# Mutating a nanobody against a DUF448 domain-containing protein

Our target was a DUF448 domain-containing protein from the Terrabacteria group: MADRHLRARDGGRGWLVSTPESPGGGPAATRLPLRTCVGCRRRRPRPDLVRLVAGVAGAVILDIPARAPGRGAYLCRDSGVACLRAAQRRRSLSRSLRVRENDIDPETLGPQLRELAEEDSPSPP

Our starting binder was this nanobody: DVQLVESGGGLVQPGGSLRLSCAASESDISNYIMAWYRQGPGEQRELVAVIFRTALPIYADSVKGRFTISRDNAKNMVYLLMSNLRPEDTAVYYCNRYERGPWGQGTQVTVSS

Predicted structure:
Amino acid sequence: MADRHLRARDGGRGWLVSTPESPGGGPAATRLPLRTCVGCRRRRPRPDLVRLVAGVAGAVILDIPARAPGRGAYLCRDSGVACLRAAQRRRSLSRSLRVRENDIDPETLGPQLRELAEEDSPSPP
Amino acid sequence: DVQLVESGGGLVQPGGSLRLSCAASESDISNYIMAWYRQGPGEQRELVAVIFRTALPIYADSVKGRFTISRDNAKNMVYLLMSNLRPEDTAVYYCNRYERGPWGQGTQVTVSS
Repeated sequence: MADRHLRARDGGRGWLVSTPESPGGGPAATRLPLRTCVGCRRRRPRPDLVRLVAGVAGAVILDIPARAPGRGAYLCRDSGVACLRAAQRRRSLSRSLRVRENDIDPETLGPQLRELAEEDSPSPP
Repeated sequence: DVQLVESGGGLVQPGGSLRLSCAASESDISNYIMAWYRQGPGEQRELVAVIFRTALPIYADSVKGRFTISRDNAKNMVYLLMSNLRPEDTAVYYCNRYERGPWGQGTQVTVSS
């Protein structure tokens, strides 16, 4: 059985499919904004990432609503603990947020990032 | 599917308090990050508060210091204690898993003198 569904490799702009009222075609796809994980350096759609910001006292916190003003940095949601470690080794998170490395507390952030990663995977029985 | 029933809304004066409840059935909420959302007249639904499985709460800036989310996994319940209510808190409030649907009917909160 030939699988015609496997031919599209890139060109997500092929999502520019017309709405029903556009006889010649037109854009119908909504492209998600991409952001770079400061740990692993991959660009990913924003829903695949979690935003971190400096809080009022300078401590780095998760910005779950993603609406806090000021600088933000992103880590992968599915691998947030590992990406936090990589960002700390490279000091990329502190540099991006313009905070001290001691303002990043992995004991506080790690469990939060782990829960977010578990939410993205199939629920355990 | 998770079935969620919101309750506890009503008419309240500015500065007043309400406690919203979210009763879950079909699924044990202890496995999920839970959230409260609200939708004001003519507005998009917005996230109000999130509570992690470890009970860590996170709030939208507009409600910090006034709202408290909590959960009782033994009763399969989520709560939103709203204090110092303002007219702009008027909305239908919805409870759900974080970033999941479908949505229930919600519970109306109206803050008016």

We number residues sequentially along each chain, without an antibody scheme. Every structure and change in binding here was computed, not measured.

Let's begin with the site. A target helix presented Q112, L116 and the acidic E115, E118 and E119, while loops supplied I64, P65 and R77. The binder met the helix with I33 in CDR1, with F52, R53, T54 and L56 in CDR2, and with R97 and R100 in CDR3. Its L47, I58, Y98 and E99 reached the loops.

## Y98I and E99D

Compared with the start, Y98I with E99D was predicted to enhance affinity. The tyrosine had rested on target I64, whereas the smaller isoleucine, in a shifted pose, lay against target E119. The shorter acid at 99 kept the salt bridge to target R77. Both mutations were carried forward.

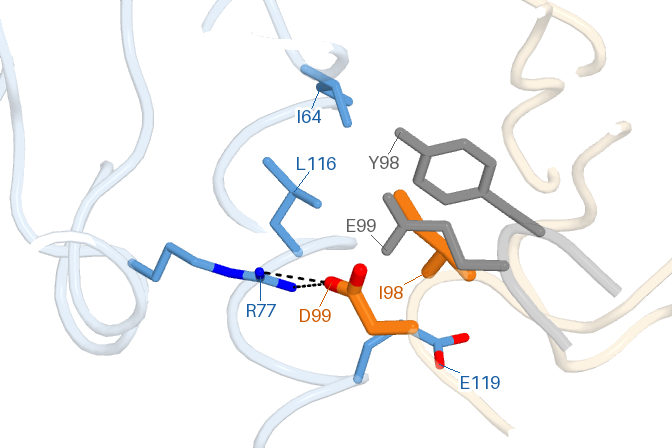
Y98I and E99D, with old side chains gray, new ones orange, and target I64, R77, L116 and E119 blue. Dashes in these pictures mark polar contacts in a single prediction; only those that persist from model to model count as bonds in the text.

## I33F, F52R and R53Y

Next came I33F, F52R and R53Y, which greatly diminished predicted binding. Binder I33 and F52 had both touched target E115 and L116, and R53 had formed salt bridges with target E115 and E118. The mutant could not be placed reliably, perhaps because both packing and charge pairing were disturbed.

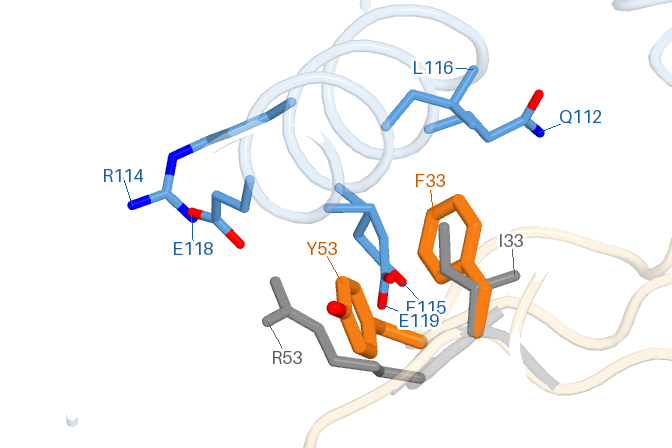
R53Y and I33F laid onto the earlier pose, near target E115, L116, E118 and E119.

## I33W and R53D

Against the best design so far, the I33W and R53D mutant ranked far lower for computed binding. No dependable pose emerged. Aspartate would plausibly be repelled by the target glutamates that R53 had paired with, and tryptophan may have crowded the helix.

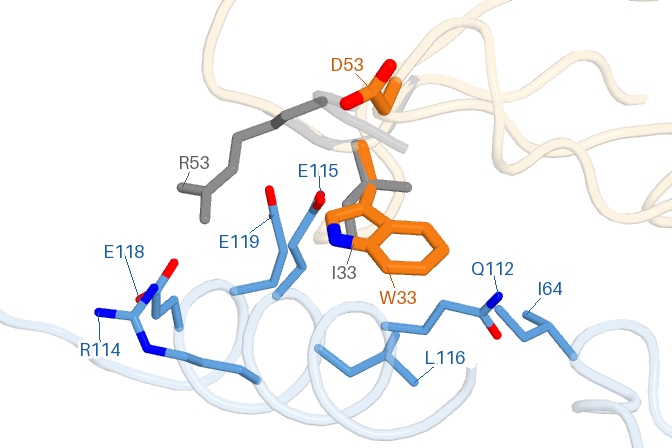
I33W and R53D laid onto the earlier pose, near target E115, L116, E118 and E119.

## F52R and L56S

When F52R and L56S were introduced, the predicted verdict was severe impairment. Binder F52 had covered target I64, Q112, E115 and L116, and L56 had leaned on Q112. Polar replacements probably suited this packing poorly, and the binder's position became uncertain.

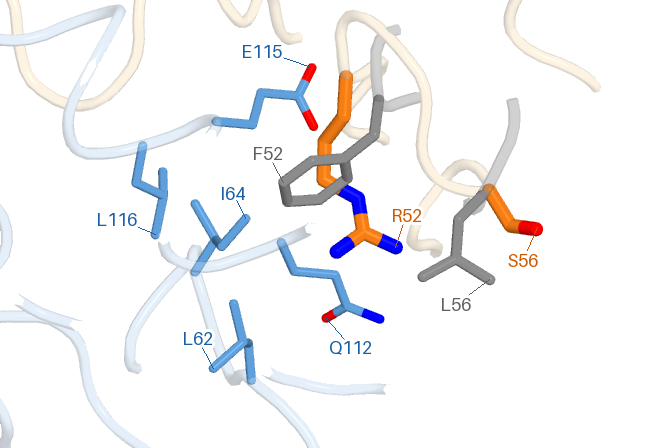
F52R and L56S with target I64, Q112, E115 and L116.

## I33F and D99E

The I33F and D99E mutant was expected to bind more avidly than the best design so far. Phenylalanine kept the packing on target E115, L116 and E119 but lost a backbone hydrogen bond to E119, and the restored E99 only grazed target R77.

As the pose moved, binder A55 gained packing on target P111 and Q112 and a backbone hydrogen bond to E115. That may have outweighed losses such as the salt bridge from binder R53 to E115. Both mutations were kept.

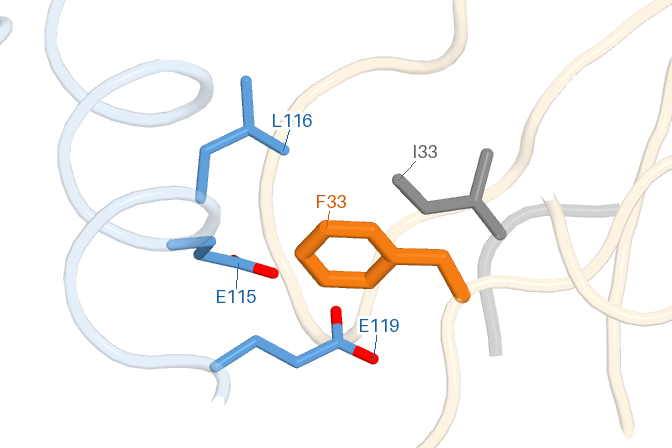
I33F with target E115, L116 and E119.

## F33I and R100H

F33I with R100H was predicted to reduce affinity relative to this new best. Isoleucine regained its backbone hydrogen bond to target E119, and neither residue at 100 held a lasting contact. The binder shifted, recovering the R53 salt bridge to target E115 but giving up the new A55 contacts, a possible reason for the decline.

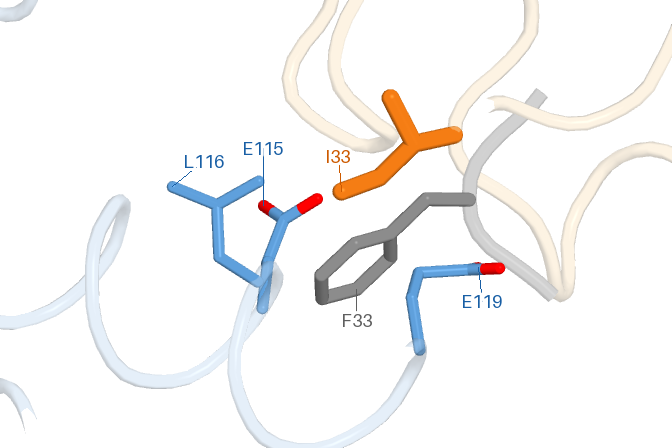
F33I with target E115, L116 and E119.

## F52A and R53N

With F52A and R53N, modelled binding was sharply diminished. Alanine removed the ring that had lain against target I64, Q112 and E115, and asparagine removed the charge that had paired with target E118. Either loss could explain why no convincing pose remained.

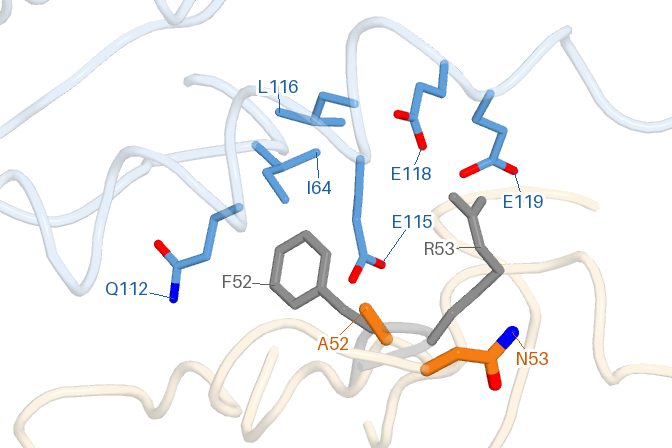
R53N and F52A laid onto the earlier pose, near target I64, Q112, E115 and E118.

## F33I and R97K

Benchmarked against the best design so far, F33I with R97K ranked far higher for predicted binding, and both were carried forward. Binder I33 again recovered its backbone hydrogen bond to target E119, while neither arginine nor lysine at 97 engaged the target steadily.

Recall that F33I had lost ground on this same background when paired with R100H. The partner mutation evidently mattered, but these contacts did not explain so large a gain.

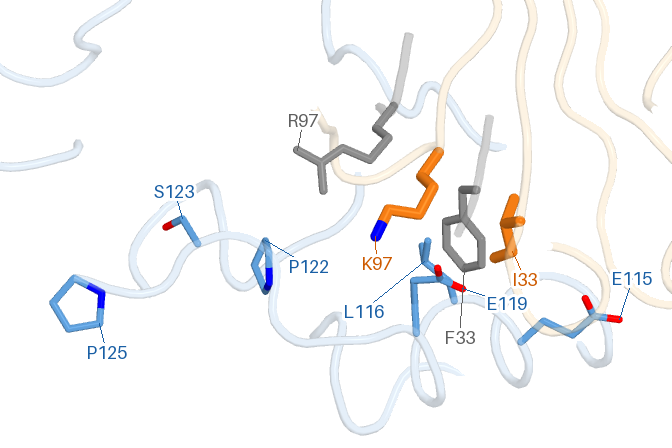
F33I and R97K with target E115, L116, E119, P122, S123 and P125.

## F52S and R53T

Once F52S and R53T went in, the computed verdict was a large impairment. Binder F52 had packed against target Q112 and E115, and R53 had bridged to target E118. Small hydroxyl side chains presumably supplied neither the surface nor the charge, and no trustworthy pose was found.

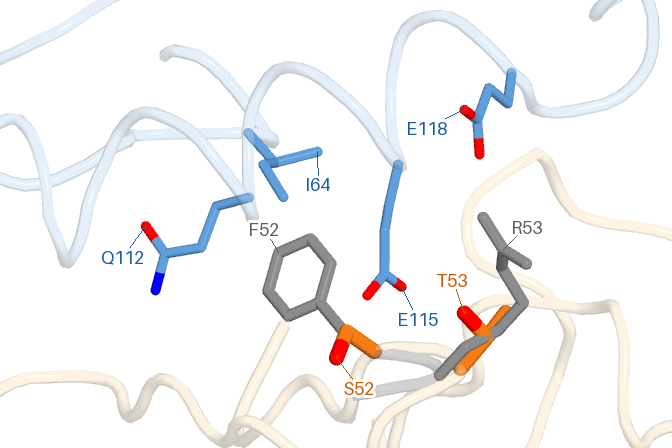
R53T and F52S laid onto the earlier pose, near target Q112, E115 and E118.

## I33F, F52H and E99I

The I33F, F52H and E99I mutant was expected to bind far less avidly than the best design so far. Its placement was unresolved. Phenylalanine at 33 had been tolerated before, so suspicion fell on the more polar ring at 52 and on removing the acid that paired with target R77.

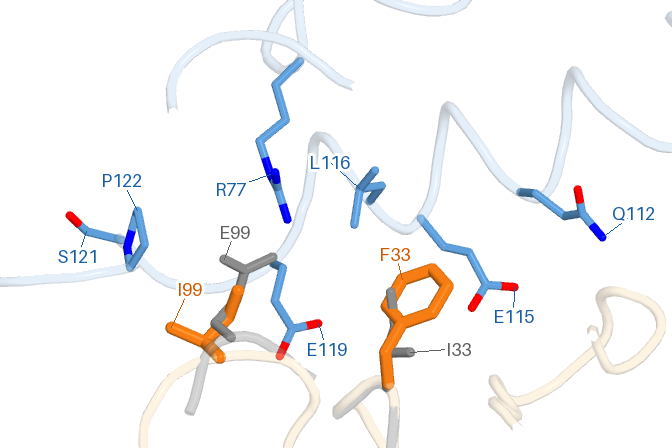
I33F and E99I laid onto the earlier pose, near target R77, E115, L116 and E119.

## N31L and E99Q

N31L with E99Q was predicted to reduce affinity greatly. Binder position 31 only brushed target E119, before and after. Glutamine at 99, similar in size to glutamate but neutral, lost the salt bridge to target R77, which seemed the likelier cause. The pose also moved, bringing binder I58 onto target I64 and taking binder D61 off target V56.

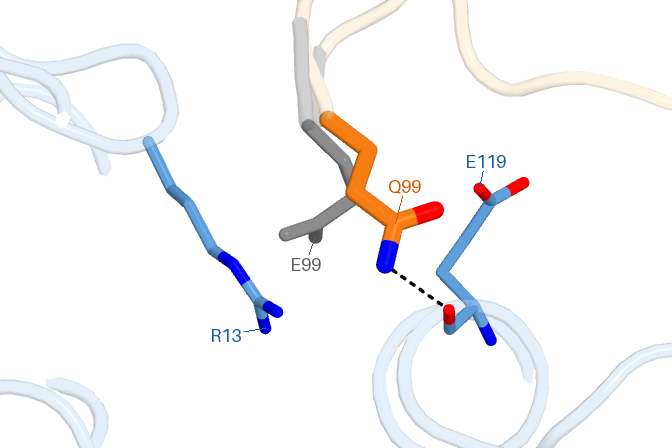
E99Q with target R13 and E119, the old binder laid onto the new pose.

## N31R and F52Q

Then came N31R and F52Q, and computed binding was heavily diminished. The binder had no well-defined pose. Since its N31 had hardly reached target E119, the simpler inference was that flexible, polar glutamine could not replace the flat ring against target Q112 and E115.

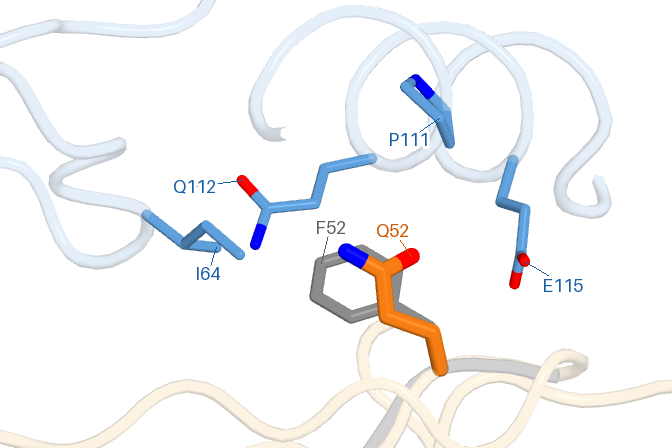
F52Q laid onto the earlier pose, near target I64, P111, Q112 and E115.

## V50A and R53S

Set against the best design so far, the V50A and R53S mutant ranked far lower for predicted binding. It could not be positioned with confidence, even with F52 intact. Trimming binder V50 may have left a gap beside target I64, and serine had no charge to offer target E118.

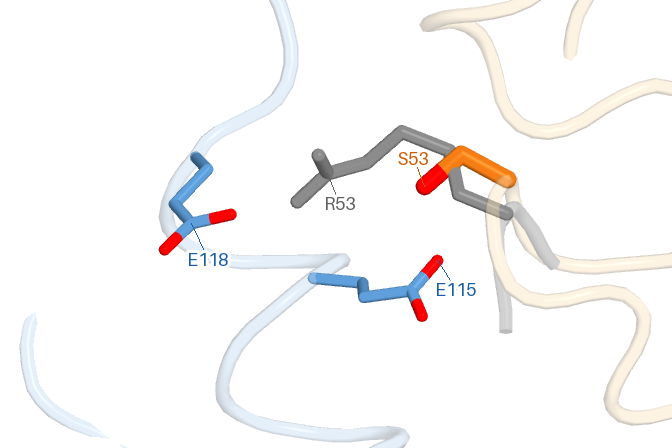
R53S laid onto the earlier pose, near target E115 and E118.

## I33H, E99Q and R100Q

With I33H, E99Q and R100Q introduced, the modelled verdict was a major impairment. Histidine touched target E115 and hydrogen-bonded to its backbone, but lost isoleucine's hold on L116 and E119. Binder Q99 again made no salt bridge to target R77, and position 100 still lacked a stable partner. In the altered pose, binder R53 and T54 also lost their backbone hydrogen bonds to target E115, so the damage may have had several sources.

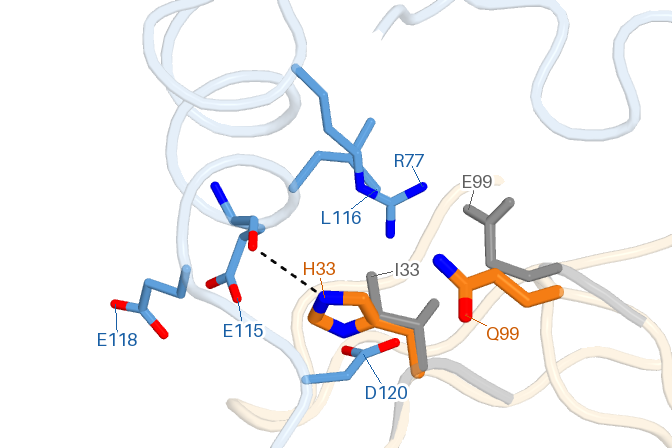
I33H and E99Q with target R77, E115, L116 and D120, the old binder laid onto the new pose.

## L56A, I58L and K97R

The L56A, I58L and K97R mutant was expected to bind more avidly than the best design so far. Alanine kept the backbone hydrogen bond to target Q112, which needs no large side chain. Binder I58 had touched target L62 and Q112, whereas leucine, branching farther out, reached the hydrophobic target residues I61, L62 and I64.

The restored R97 formed a salt bridge with target E119, while binder V50 left target I64 as the pose adjusted. Both the nonpolar fit and the charge pair may have helped, and all three mutations were kept.

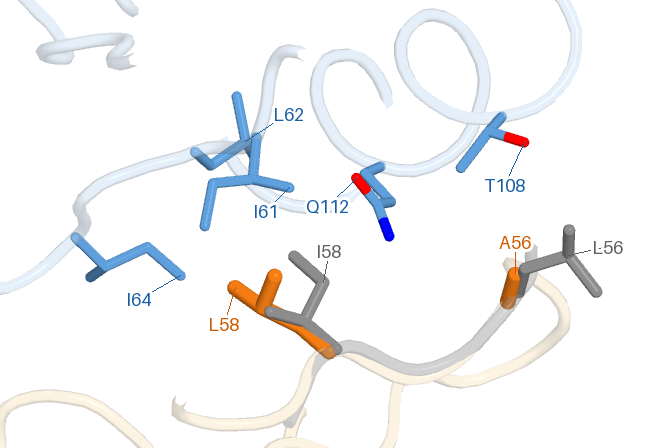
I58L and L56A with target I61, L62, I64, T108 and Q112.

## F52Y, L58P and R100H

Compared with that design, F52Y, L58P and R100H were predicted to reduce affinity steeply. The pose shifted, though tyrosine still lay against target Q112 and E115. Proline lost the hydrophobic patch and merely skimmed target Q112, and histidine lost a salt bridge that R100 had by then formed with target D120. Those losses seemed more telling than the added hydroxyl.

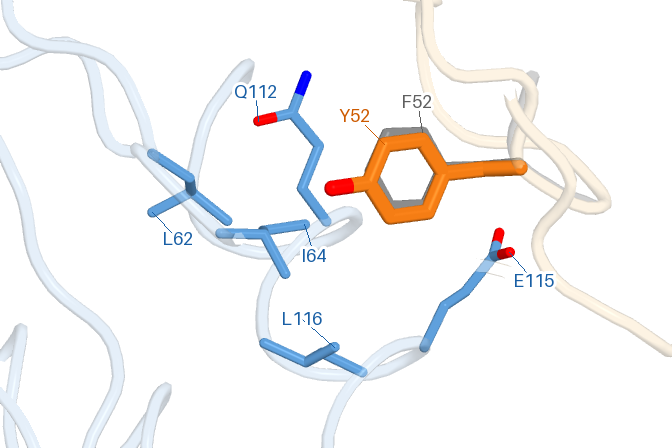
F52Y with target L62, I64, Q112, E115 and L116.

## The resulting design: L56A, I58L and Y98I

The best design overall came from the L56A, I58L and K97R mutant: DVQLVESGGGLVQPGGSLRLSCAASESDISNYIMAWYRQGPGEQRELVAVIFRTAAPLYADSVKGRFTISRDNAKNMVYLLMSNLRPEDTAVYYCNRIERGPWGQGTQVTVSS

After the reversions, it differed from the start only by L56A, I58L and Y98I. Its predicted binding was far better, and its interface was modelled with confidence.

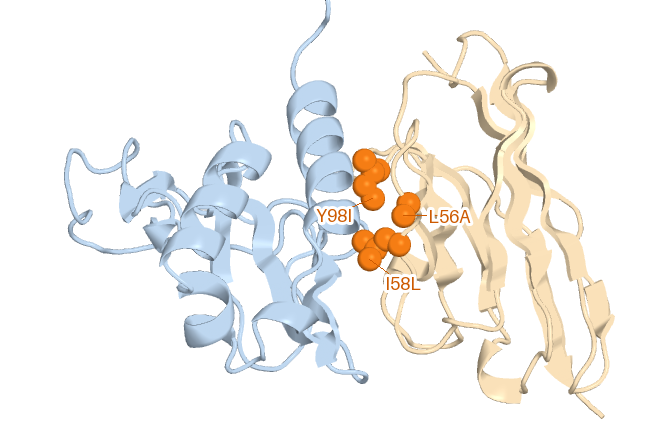
The final complex, with the target pale blue, the binder pale orange and side chains that differ from the start as orange spheres.

So what did this target want? Along its acidic helix, the predictions favored a binder with a hydrophobic residue at 33, isoleucine or phenylalanine, together with phenylalanine at 52 and arginine at 53. The binder backbone from 53 to 56 hydrogen-bonded to target E115 and Q112, and alanine sufficed at 56.

Around that core, they favored aliphatic side chains at binder 58 and 98 against the patch around target I64, and an acid at 99 facing target R77. Arginines at binder 97 and 100 paired with target E119 and D120, although those bridges depended on the pose.

The predictions argued against small or polar residues at binder 52, removing the charge at 53 or 99, histidine at 33 or 100, and proline at 58. Because the mutations always came in groups, each of these preferences remained an inference, best supported by the repeated setbacks at 52 and 53.